# Substitutions in a minibinder against a Marinobacter polysaccharide lyase

The surface this binder covers on the Marinobacter polysaccharide lyase runs from a short, hydrophobic helical stretch across strands rich in aromatic residues, with charged side chains around its rim. The binder, a 68-residue minibinder, lays two helices and both terminal loops against it.

Target sequence: MNSRATLAALGLTGMVVSLPSQAVEMRFTGTAKADDGAVIYTERHRVTGRCEGGQFRPLDHDVAYLRSDSDHPFATKDLSYDSSVIRPTVDFAQPDFNERLEIRYPQPQQLTIRWNTPGPGDDTENFSVPFTDRTVVDAGFDNFVRQNWEAVLSGQSIEFRFLGPTRGEHYAFVLEAVENREIEAEHVLQIRPTGMVLRFLVDPIVLGYNENGALTDYLGLTNIRKNPDENYSAHIRYSVETYPDCELTP

Starting binder sequence: NFGLIPQDESDQKIYNETHVFYAQAQAEMLADPEKYGDLSDEEFDAEAMKVMYAQAKDKIQRLVLGGE

Predicted starting complex, target first:
């Protein structure tokens, strides 16, 4: 019995068959302490992404901010790194102060900020901010450190622009290695402004990293309001609960 | 002026704000002669710089870093 075989010729020219990417996850917690050692709040972080060339590429990032007496977050932050690991979208809320912050990228070199200001009422500020490839936004600082891992650990100073989202501007900063006796980490770094005026008004943020390239310490002003006019300063220690199945550093 | 030269447009805006804080410090000090009325002009100016620095640092640092 002759079966009719139908041959379909497939043109494979210009077609790329991608293997299915597998979602990977990083989980870590932070404990924020005041100068007197009191725990102010904790942070619960979940970062999902992919392994690309053996290196973790973050895509989505959730943060829950918790007081010690509640499992319900008093603040939340949601980030997307789809377009850039150093310039995420940002959705931050601290409801106790009616504060919300939204950062979006409607055009390739322009970001927008919507800021519901802290306090009573519905006061909203909107900013439209041109940016460059050296502009770093929010938690993107952590990925910026890892992008420059070898350079900064070799003693190079890395210039960048850091967004002040509640001012709708970015400022000249530097990433550099430092010594700090308060931090016991494999690598101690800082970010600080370099502008002739701002350098006297803004204290450095000191960062600790372990040998795997995970953030272990954040020492400085936080994003969490203490009252309508002040934010907490803290030493936040991070502990990784789950590493991705690939490297954090290049 | 404070002897500082702004490096770019953003630094210029911060520089301009420090002049606002300095004027506010002077006004607050003039409103409290019990505390400040015996200062020489030079001492008054130095104290106004210290008050300006503390107030500017507190507010500007929060606005530059506090959304991170």
């Amino acid at each position: 019995m002759n079966s009719r075989a139908t041959l379909a010729a497939l043109g494979l020219t210009g077609m790329v068959v991608s293997l299915p990417s597998q979602a990977v996850e990083m989980r870590f917690t932070g404990t924020a302490k005041a100068d007197d050692g009191a725990v102010i709040y904790t942070e619960r972080h979940r970062v999902t992404g992919r392994c690309e060339g053996g290196q973790f590429r973050p895509l989505d990032h959730d943060v829950a901010y918790l007081r010690s007496d509640s499992d319900h977050p008093f603040a939340t932050k949601d980030l997307s790194y789809d377009s850039s690991v150093i310039r995420p979208t940002v959705d931050f809320a601290q409801p106790d102060f009616n504060e919300r912050l939204e950062i979006r990228y409607p055009q390739p070199q322009q970001l927008t900020i919507r800021w519901n200001t802290p306090g009573p009422g519905d006061d909203t500020e909107n900013f439209s901010v041109p940016f460059t490839d050296r502009t770093v936004v929010d938690a993107g600082f952590d990925n910026f450190v890892r992008q420059n891992w070898e350079a900064v650990l070799s003693g190079q100073s890395i210039e960048f622009r850091f967004l002040g989202p509640t001012r709708g501007e970015h400022y000249a900063f530097v990433l550099e290695a430092v010594e700090n006796r308060e931090i016991e980490a494999e690598h101690v770094l800082q970010i600080r402004p370099t502008g002739m005026v701002l350098r006297f008004l803004v204290d450095p943020i000191v960062l600790g990293y372990n040998e795997n390239g995970a953030l272990t310490d954040y020492l400085g002003l936080t994003n969490i309001r203490k009252n309508p006019d002040e934010n907490y300063s803290a030493h936040i220690r991070y502990s990784v609960e789950t590493y991705p199945d690939c490297e954090l550093t290049p | 002026n404070f002897g500082l030269i702004p490096q770019d447009e953003s630094d210029q805006k911060i520089y301009n704000e420090t002049h606002v804080f300095y004027a506010q410090a002077q006004a607050e000090m003039l409103a409290d002669p019990e505390k400040y009325g015996d200062l020489s002009d030079e001492e008054f100016d130095a104290e106004a710089m210290k008050v300006m620095y503390a107030q500017a640092k507190d507010k500007i640092q929060r606005l530059v870093l506090g959304g991170e």

At the start, the binder's first helix lies against target Tyr171, Val197 and Leu198. The second passes target Phe200 and Leu201 on its way to Phe173, Ile205 and Leu221, and the tail ends near target Asp138. All structures and outcomes here come from a structure prediction model, and none has been tested by experiment.

## Trial 1: p.Gly66Leu and p.Glu68Trp

Together, p.Gly66Leu and p.Glu68Trp perform about level with the starting design in silico. At the end of the second helix, Leu66 gives up glycine's backbone hydrogen bond to target Asn231 and rests against Pro165 and Thr166. The terminal tryptophan removes an acid from beside target Asp138 and reaches a largely aromatic group that includes Phe141 and Tyr238. Those gains may be offset elsewhere, since binder Asp11 and Tyr53 lose hydrogen bonds to the target backbone. The start remains the running best.

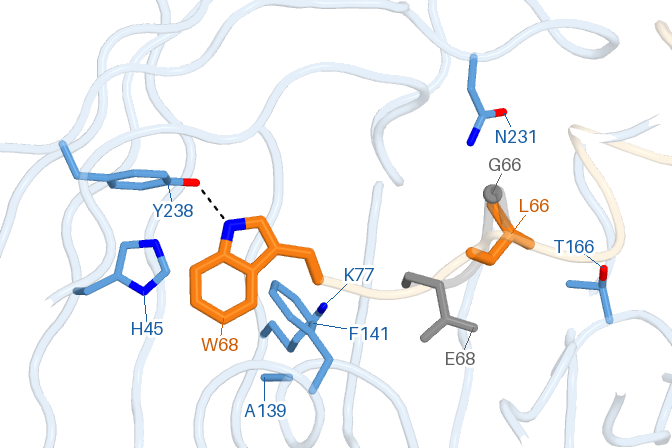
The p.Gly66Leu and p.Glu68Trp substitutions, with old side chains in gray, new ones in orange and target residues, including Phe141, Thr166 and Tyr238, in blue. Throughout, dashed lines are the polar contacts of just the one model drawn; only those that persist from model to model count as bonds in the text.

## Trial 2: p.Asp11Tyr and p.Glu68Ile

The variant carrying p.Asp11Tyr and p.Glu68Ile underperforms in silico and is dropped. Its placement is too uncertain to read new contacts from. In the first helix, Asp11 accepts hydrogen bonds from the backbone of target Met196, Val197 and Leu198, an arrangement tyrosine probably cannot reproduce, although the change in the tail may also contribute.

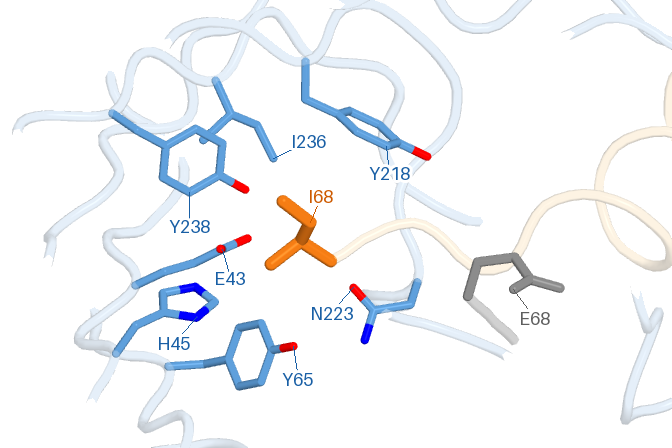
The p.Glu68Ile substitution, laid onto the earlier design's pose, with target Tyr218, Asn223 and Tyr238.

## Trial 3: p.Tyr53Gln and p.Leu63Met

With p.Tyr53Gln and p.Leu63Met in its second helix, the binder underperforms in silico. In the running best, Tyr53 lies on target Phe200 and Leu201, and Leu63 leans on target Arg167. The variant has no reliable modelled position, so its contacts cannot explain the decline. Neither substitution is kept.

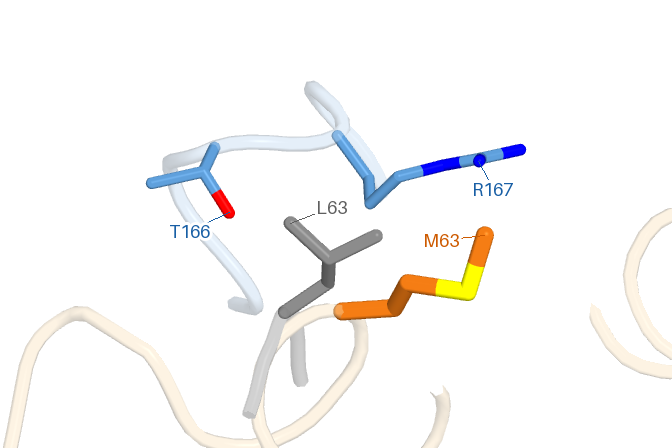
The p.Leu63Met substitution with target Thr166 and Arg167.

## Trial 4: p.Leu63Glu and p.Glu68Asn

Combining p.Leu63Glu and p.Glu68Asn gives a design that far outperforms the start in silico. Binder Glu63 retains the backbone hydrogen bond to target Thr166 and the packing against Arg167, and now forms a salt bridge with that arginine. Binder Asn68 removes the like charge next to target Asp138, packs against it, and adds a hydrogen bond to the backbone of Leu163. Better charge matching is a plausible reason at both sites, though their shares cannot be separated. This design becomes the running best.

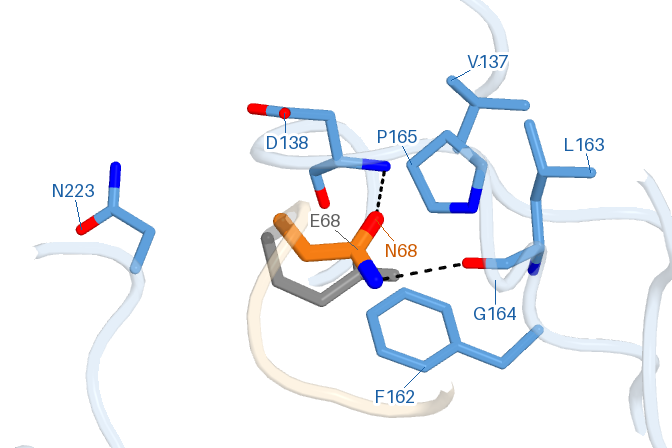
The p.Glu68Asn substitution among target Asp138, Phe162 and Leu163.

## Trial 5: p.Lys59Glu and p.Asn68Lys

In silico, the pair p.Lys59Glu and p.Asn68Lys underperforms the running best. Glu59, in the second helix, removes a positive charge near target Arg167 but finds no stable partner. Lys68 reaches target Ile205 and Tyr218 while giving up asparagine's hydrogen bonds to the backbone of Asp138 and Leu163. Binder Ile60 also comes away from target Leu201. The losses may outweigh the gains, and both substitutions are left behind.

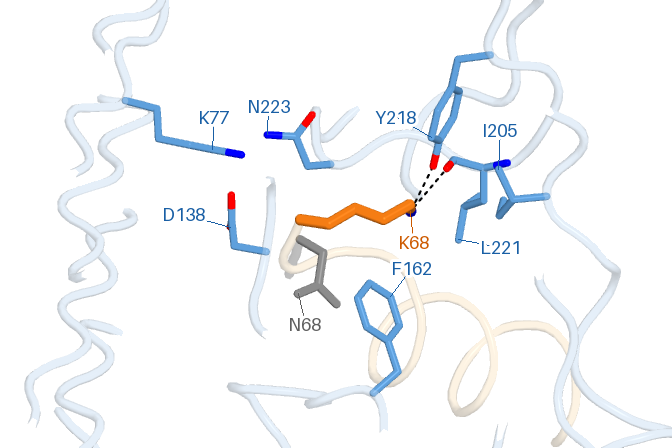
The p.Asn68Lys substitution with target Asp138, Ile205 and Tyr218.

## Trial 6: p.Leu65His and p.Gly66Leu

The design with p.Leu65His and p.Gly66Leu underperforms by a wide margin in silico. Near the end of the second helix, Leu65 fills a hydrophobic pocket lined by target Phe162, Phe173, Val202, Ile205 and Leu221. The more polar histidine sits outside it, only grazing nearby loops. Leu66 takes over part of the pocket, while binder Asn68 loses its hold on target Asp138 and Phe162. The rearranged tail seems a poor replacement, and the running best stands.

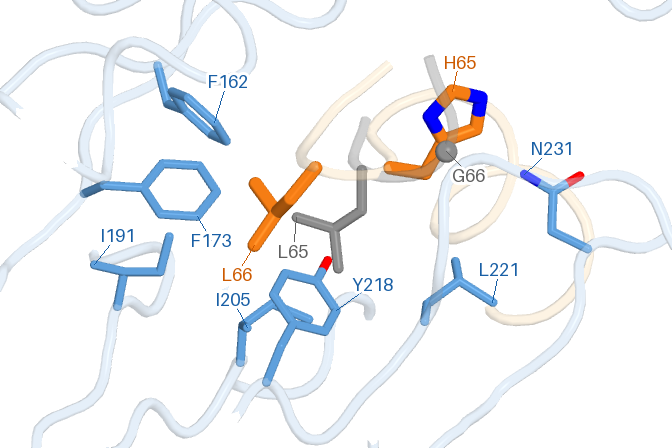
The p.Leu65His and p.Gly66Leu substitutions with target Phe162, Phe173, Ile205 and Leu221.

## Trial 7: p.Leu65Lys and p.Gly67Leu

Introducing p.Leu65Lys and p.Gly67Leu makes the binder underperform severely in silico. Lys65 still runs along target Val202, Ile205 and Leu221 and bonds to the backbone of Asp203, but it misses both phenylalanines. Leu67 meets target Asn223, where glycine made only glancing contacts elsewhere, and binder Gly66 and Asn68 lose hydrogen bonds. Neither change is retained. Both replacements of Leu65 suggest that the pocket prefers a nonpolar occupant, though each comes with the loss of a glycine that may help the tail turn.

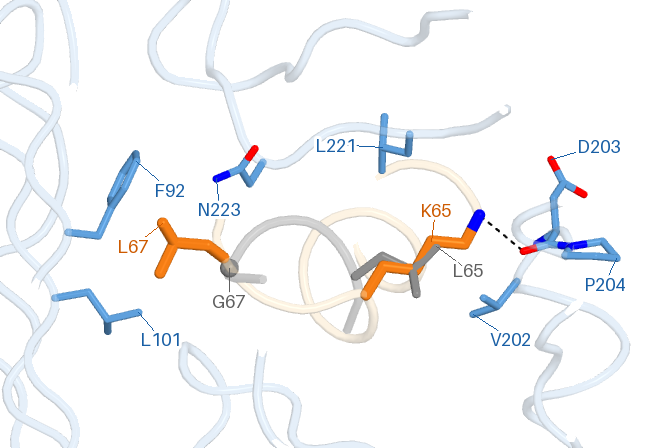
The p.Leu65Lys and p.Gly67Leu substitutions near target Val202, Asp203, Leu221 and Asn223.

## Trial 8: p.Asp11Glu and p.Tyr53Arg

The combination of p.Asp11Glu and p.Tyr53Arg outperforms the running best in silico. In that design, Asp11 only brushes target Gly195 and Met196. Glutamate, one methylene longer, packs against Gly195, Val197 and Leu198 and hydrogen bonds to the backbone of the latter two, as suits an acid at the start of a helix. Arg53 keeps tyrosine's bond to the backbone of target Phe200 and shifts its packing from Leu201 to Phe200. The binder's N-terminal loop also gains contacts. Glutamate's reach is an attractive explanation, but it is not tested alone. Both substitutions carry forward.

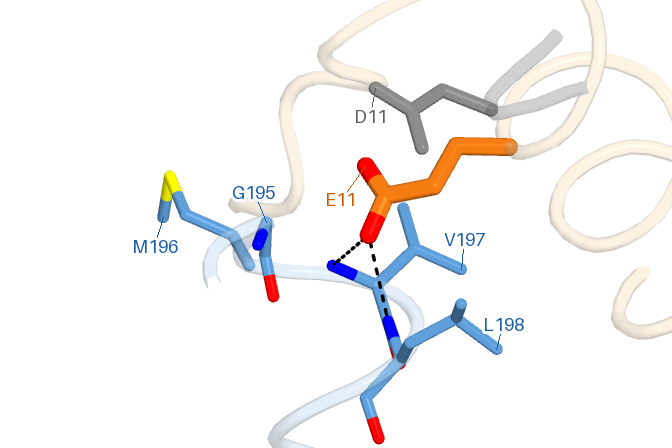
The p.Asp11Glu substitution beside target Gly195, Met196, Val197 and Leu198.

## Trial 9: p.Ser10Asn

On its own, p.Ser10Asn roughly matches the running best in silico. Like serine, this first-helix asparagine lies against target Glu169 and Tyr171, and it adds a hydrogen bond to the backbone of His170. That bond may merely replace one to water. Serine stays.

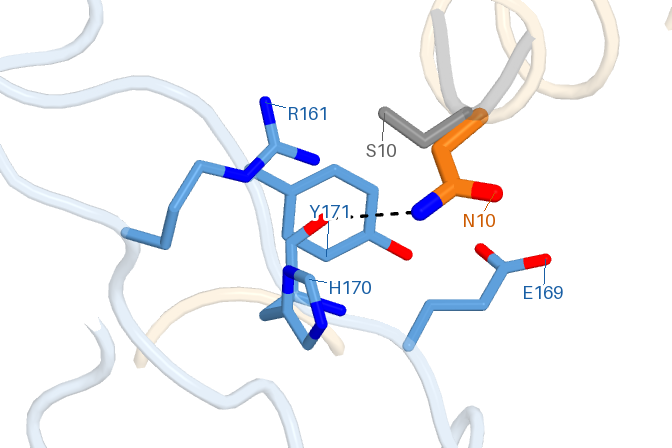
The p.Ser10Asn substitution with target Glu169, His170 and Tyr171.

## Trial 10: p.Thr18Leu

The single substitution p.Thr18Leu outperforms the running best in silico. From the first helix, Thr18 scarcely reaches target Leu201, whereas leucine packs against both Phe200 and Leu201. The gain belongs to this substitution, most likely because a larger, nonpolar side chain covers more of the target's hydrophobic helix. Leu18 joins the running best.

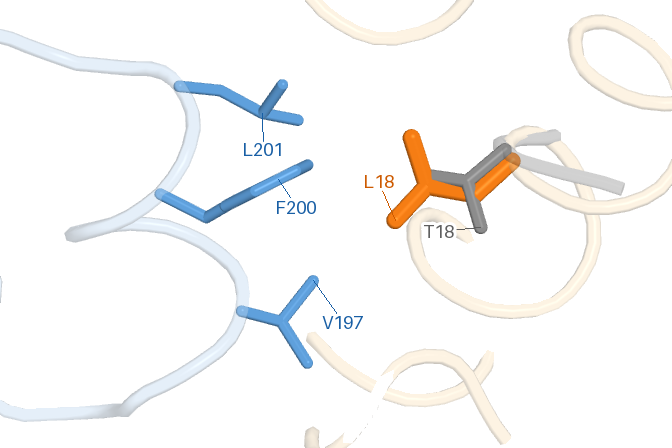
The p.Thr18Leu substitution with target Val197, Phe200 and Leu201.

## Trial 11: p.Ser10Tyr and p.Lys57Tyr

A binder bearing p.Ser10Tyr and p.Lys57Tyr underperforms in silico and is set aside. Tyr10 extends serine's contacts to target His170. In the second helix, Tyr57 still touches target Leu201 but trades lysine's salt bridge with Asp203 for a hydrogen bond and packing. Losing the charge pair may be the cost, although the added bulk at binder position 10 cannot be excluded.

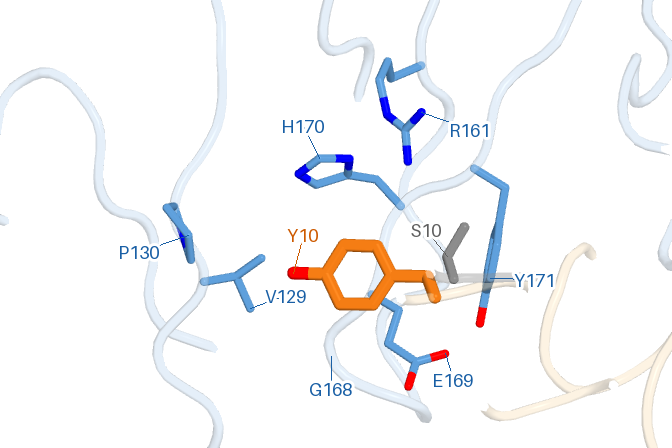
The p.Ser10Tyr substitution near target Glu169, His170 and Tyr171.

## Trial 12: p.Gly66Glu

Performance in silico is essentially unchanged by p.Gly66Glu. The glutamate hydrogen bonds to target Thr166 and forms a salt bridge with Arg225. In exchange, glycine's backbone bond to target Asn231 disappears, and binder Leu65 loses touch with target Phe162. These effects appear to cancel, and Gly66 remains.

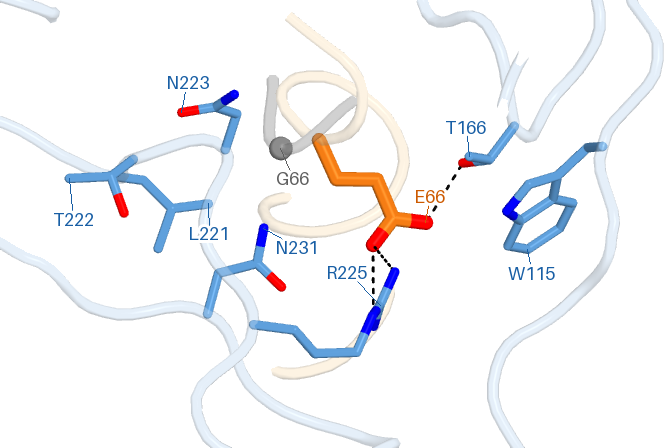
The p.Gly66Glu substitution with target Thr166, Arg225 and Asn231.

## Trial 13: p.Glu17His and p.Met52Gln

Paired, p.Glu17His and p.Met52Gln underperform the running best in silico. Glu17 in the first helix forms a salt bridge with target Arg167, and Met52 in the second rests on target Phe200. Neither replacement holds a lasting contact, and binder Leu18 also parts from Phe200 and Leu201. The lost charge pair, the altered hydrophobic packing or both could be responsible. The variant is discarded.

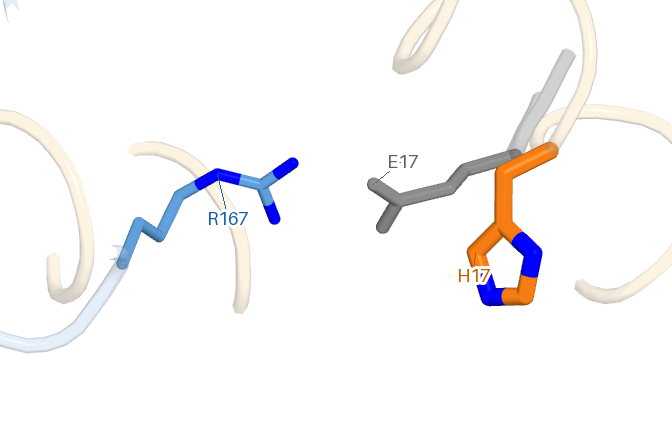
The p.Glu17His substitution and target Arg167.

## Trial 14: p.Pro6Leu and p.Tyr15Phe

With p.Pro6Leu and p.Tyr15Phe, the design underperforms heavily in silico. Phe15 in the first helix touches target Val197 as tyrosine does. In the N-terminal loop, position 6 moves from target Val197 to Met196, binder Leu4 loses target Met196 and Phe200, and binder Gln7 loses its hydrogen bond to target Thr194. Proline's rigidity may be what holds this loop in shape, but the missing tyrosine hydroxyl could matter too. Both original residues stay.

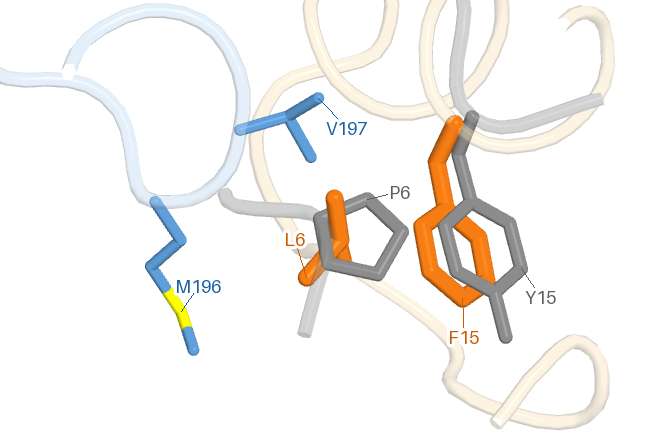
The p.Pro6Leu and p.Tyr15Phe substitutions with target Met196 and Val197, the old binder laid onto the new pose.

## Trial 15: p.Ile14Trp

The p.Ile14Trp variant underperforms in silico and is not kept. Ile14, in the first helix, nestles among target Tyr171, Val197 and Leu198. Tryptophan keeps Leu198, reaches Arg167 and hydrogen bonds to Tyr171, but no longer packs against Tyr171 or Val197. The site seems better shaped for a compact aliphatic side chain than for a broad indole.

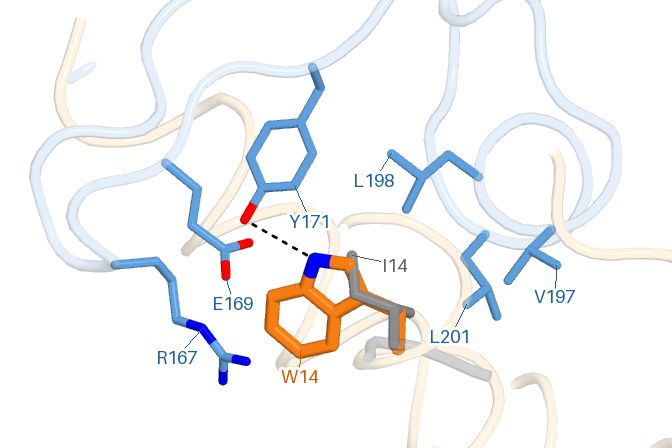
The p.Ile14Trp substitution among target Arg167, Tyr171, Val197 and Leu198.

## Trial 16: p.Lys13Arg and p.Asp58Glu

Making p.Lys13Arg and p.Asp58Glu leaves the binder about even with the running best in silico. Arg13 in the first helix preserves the salt bridge to target Glu169. Glu58 in the second adds packing against target Glu230 but still sets acid beside acid. The unchanged charges probably explain the tie, and neither substitution is adopted.

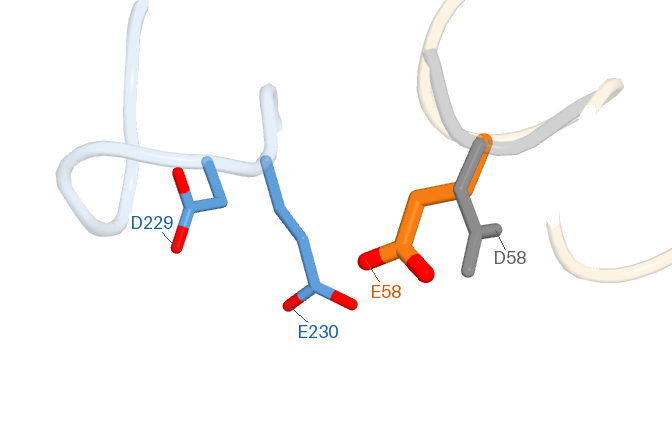
The p.Asp58Glu substitution with target Asp229 and Glu230.

## What the target wants from a binder

The best design of the series carries p.Asp11Glu, p.Thr18Leu, p.Tyr53Arg, p.Leu63Glu and p.Glu68Asn. It far outperforms the start in silico, and its interface is predicted with confidence.

Final binder sequence: NFGLIPQDESEQKIYNELHVFYAQAQAEMLADPEKYGDLSDEEFDAEAMKVMRAQAKDKIQREVLGGN

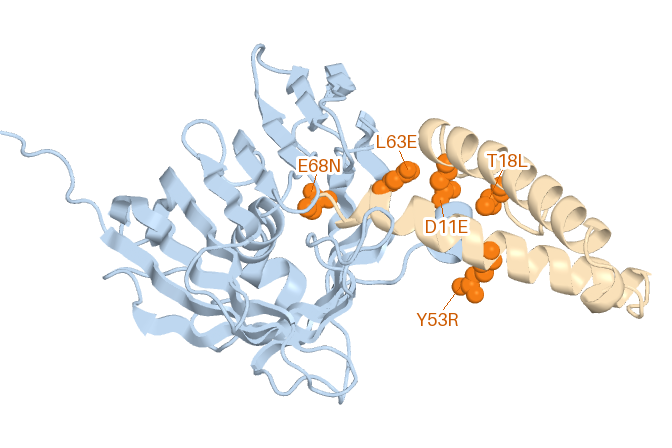
The whole final complex, with the target in pale blue, the binder in pale orange and side chains that differ from the start as orange spheres.

The predictions favor aliphatic side chains fitted to the target's hydrophobic patches. Single substitutions support isoleucine at binder position 14, against target Tyr171, Val197 and Leu198, and leucine at 18, over Phe200 and Leu201. Paired substitutions point to leucine at 65, in the pocket by target Phe162 and Phe173.

Around that core, on evidence from pairs, they favor glutamate at binder position 11 to meet the target's helical backbone, arginine at 53 and methionine at 52 beside Phe200, acids at 17 and 63 facing Arg167, lysine at 57 facing Asp203, and a small neutral amide at 68 beside Asp138.

Extra polar contacts at binder positions 10 and 66 bring no clear predicted benefit. The changes to avoid, as modelled, are a bulky ring at 14, a polar or charged residue at 65, and those that break the salt bridges at the rim or unsettle the Pro6 loop and the glycine-rich tail.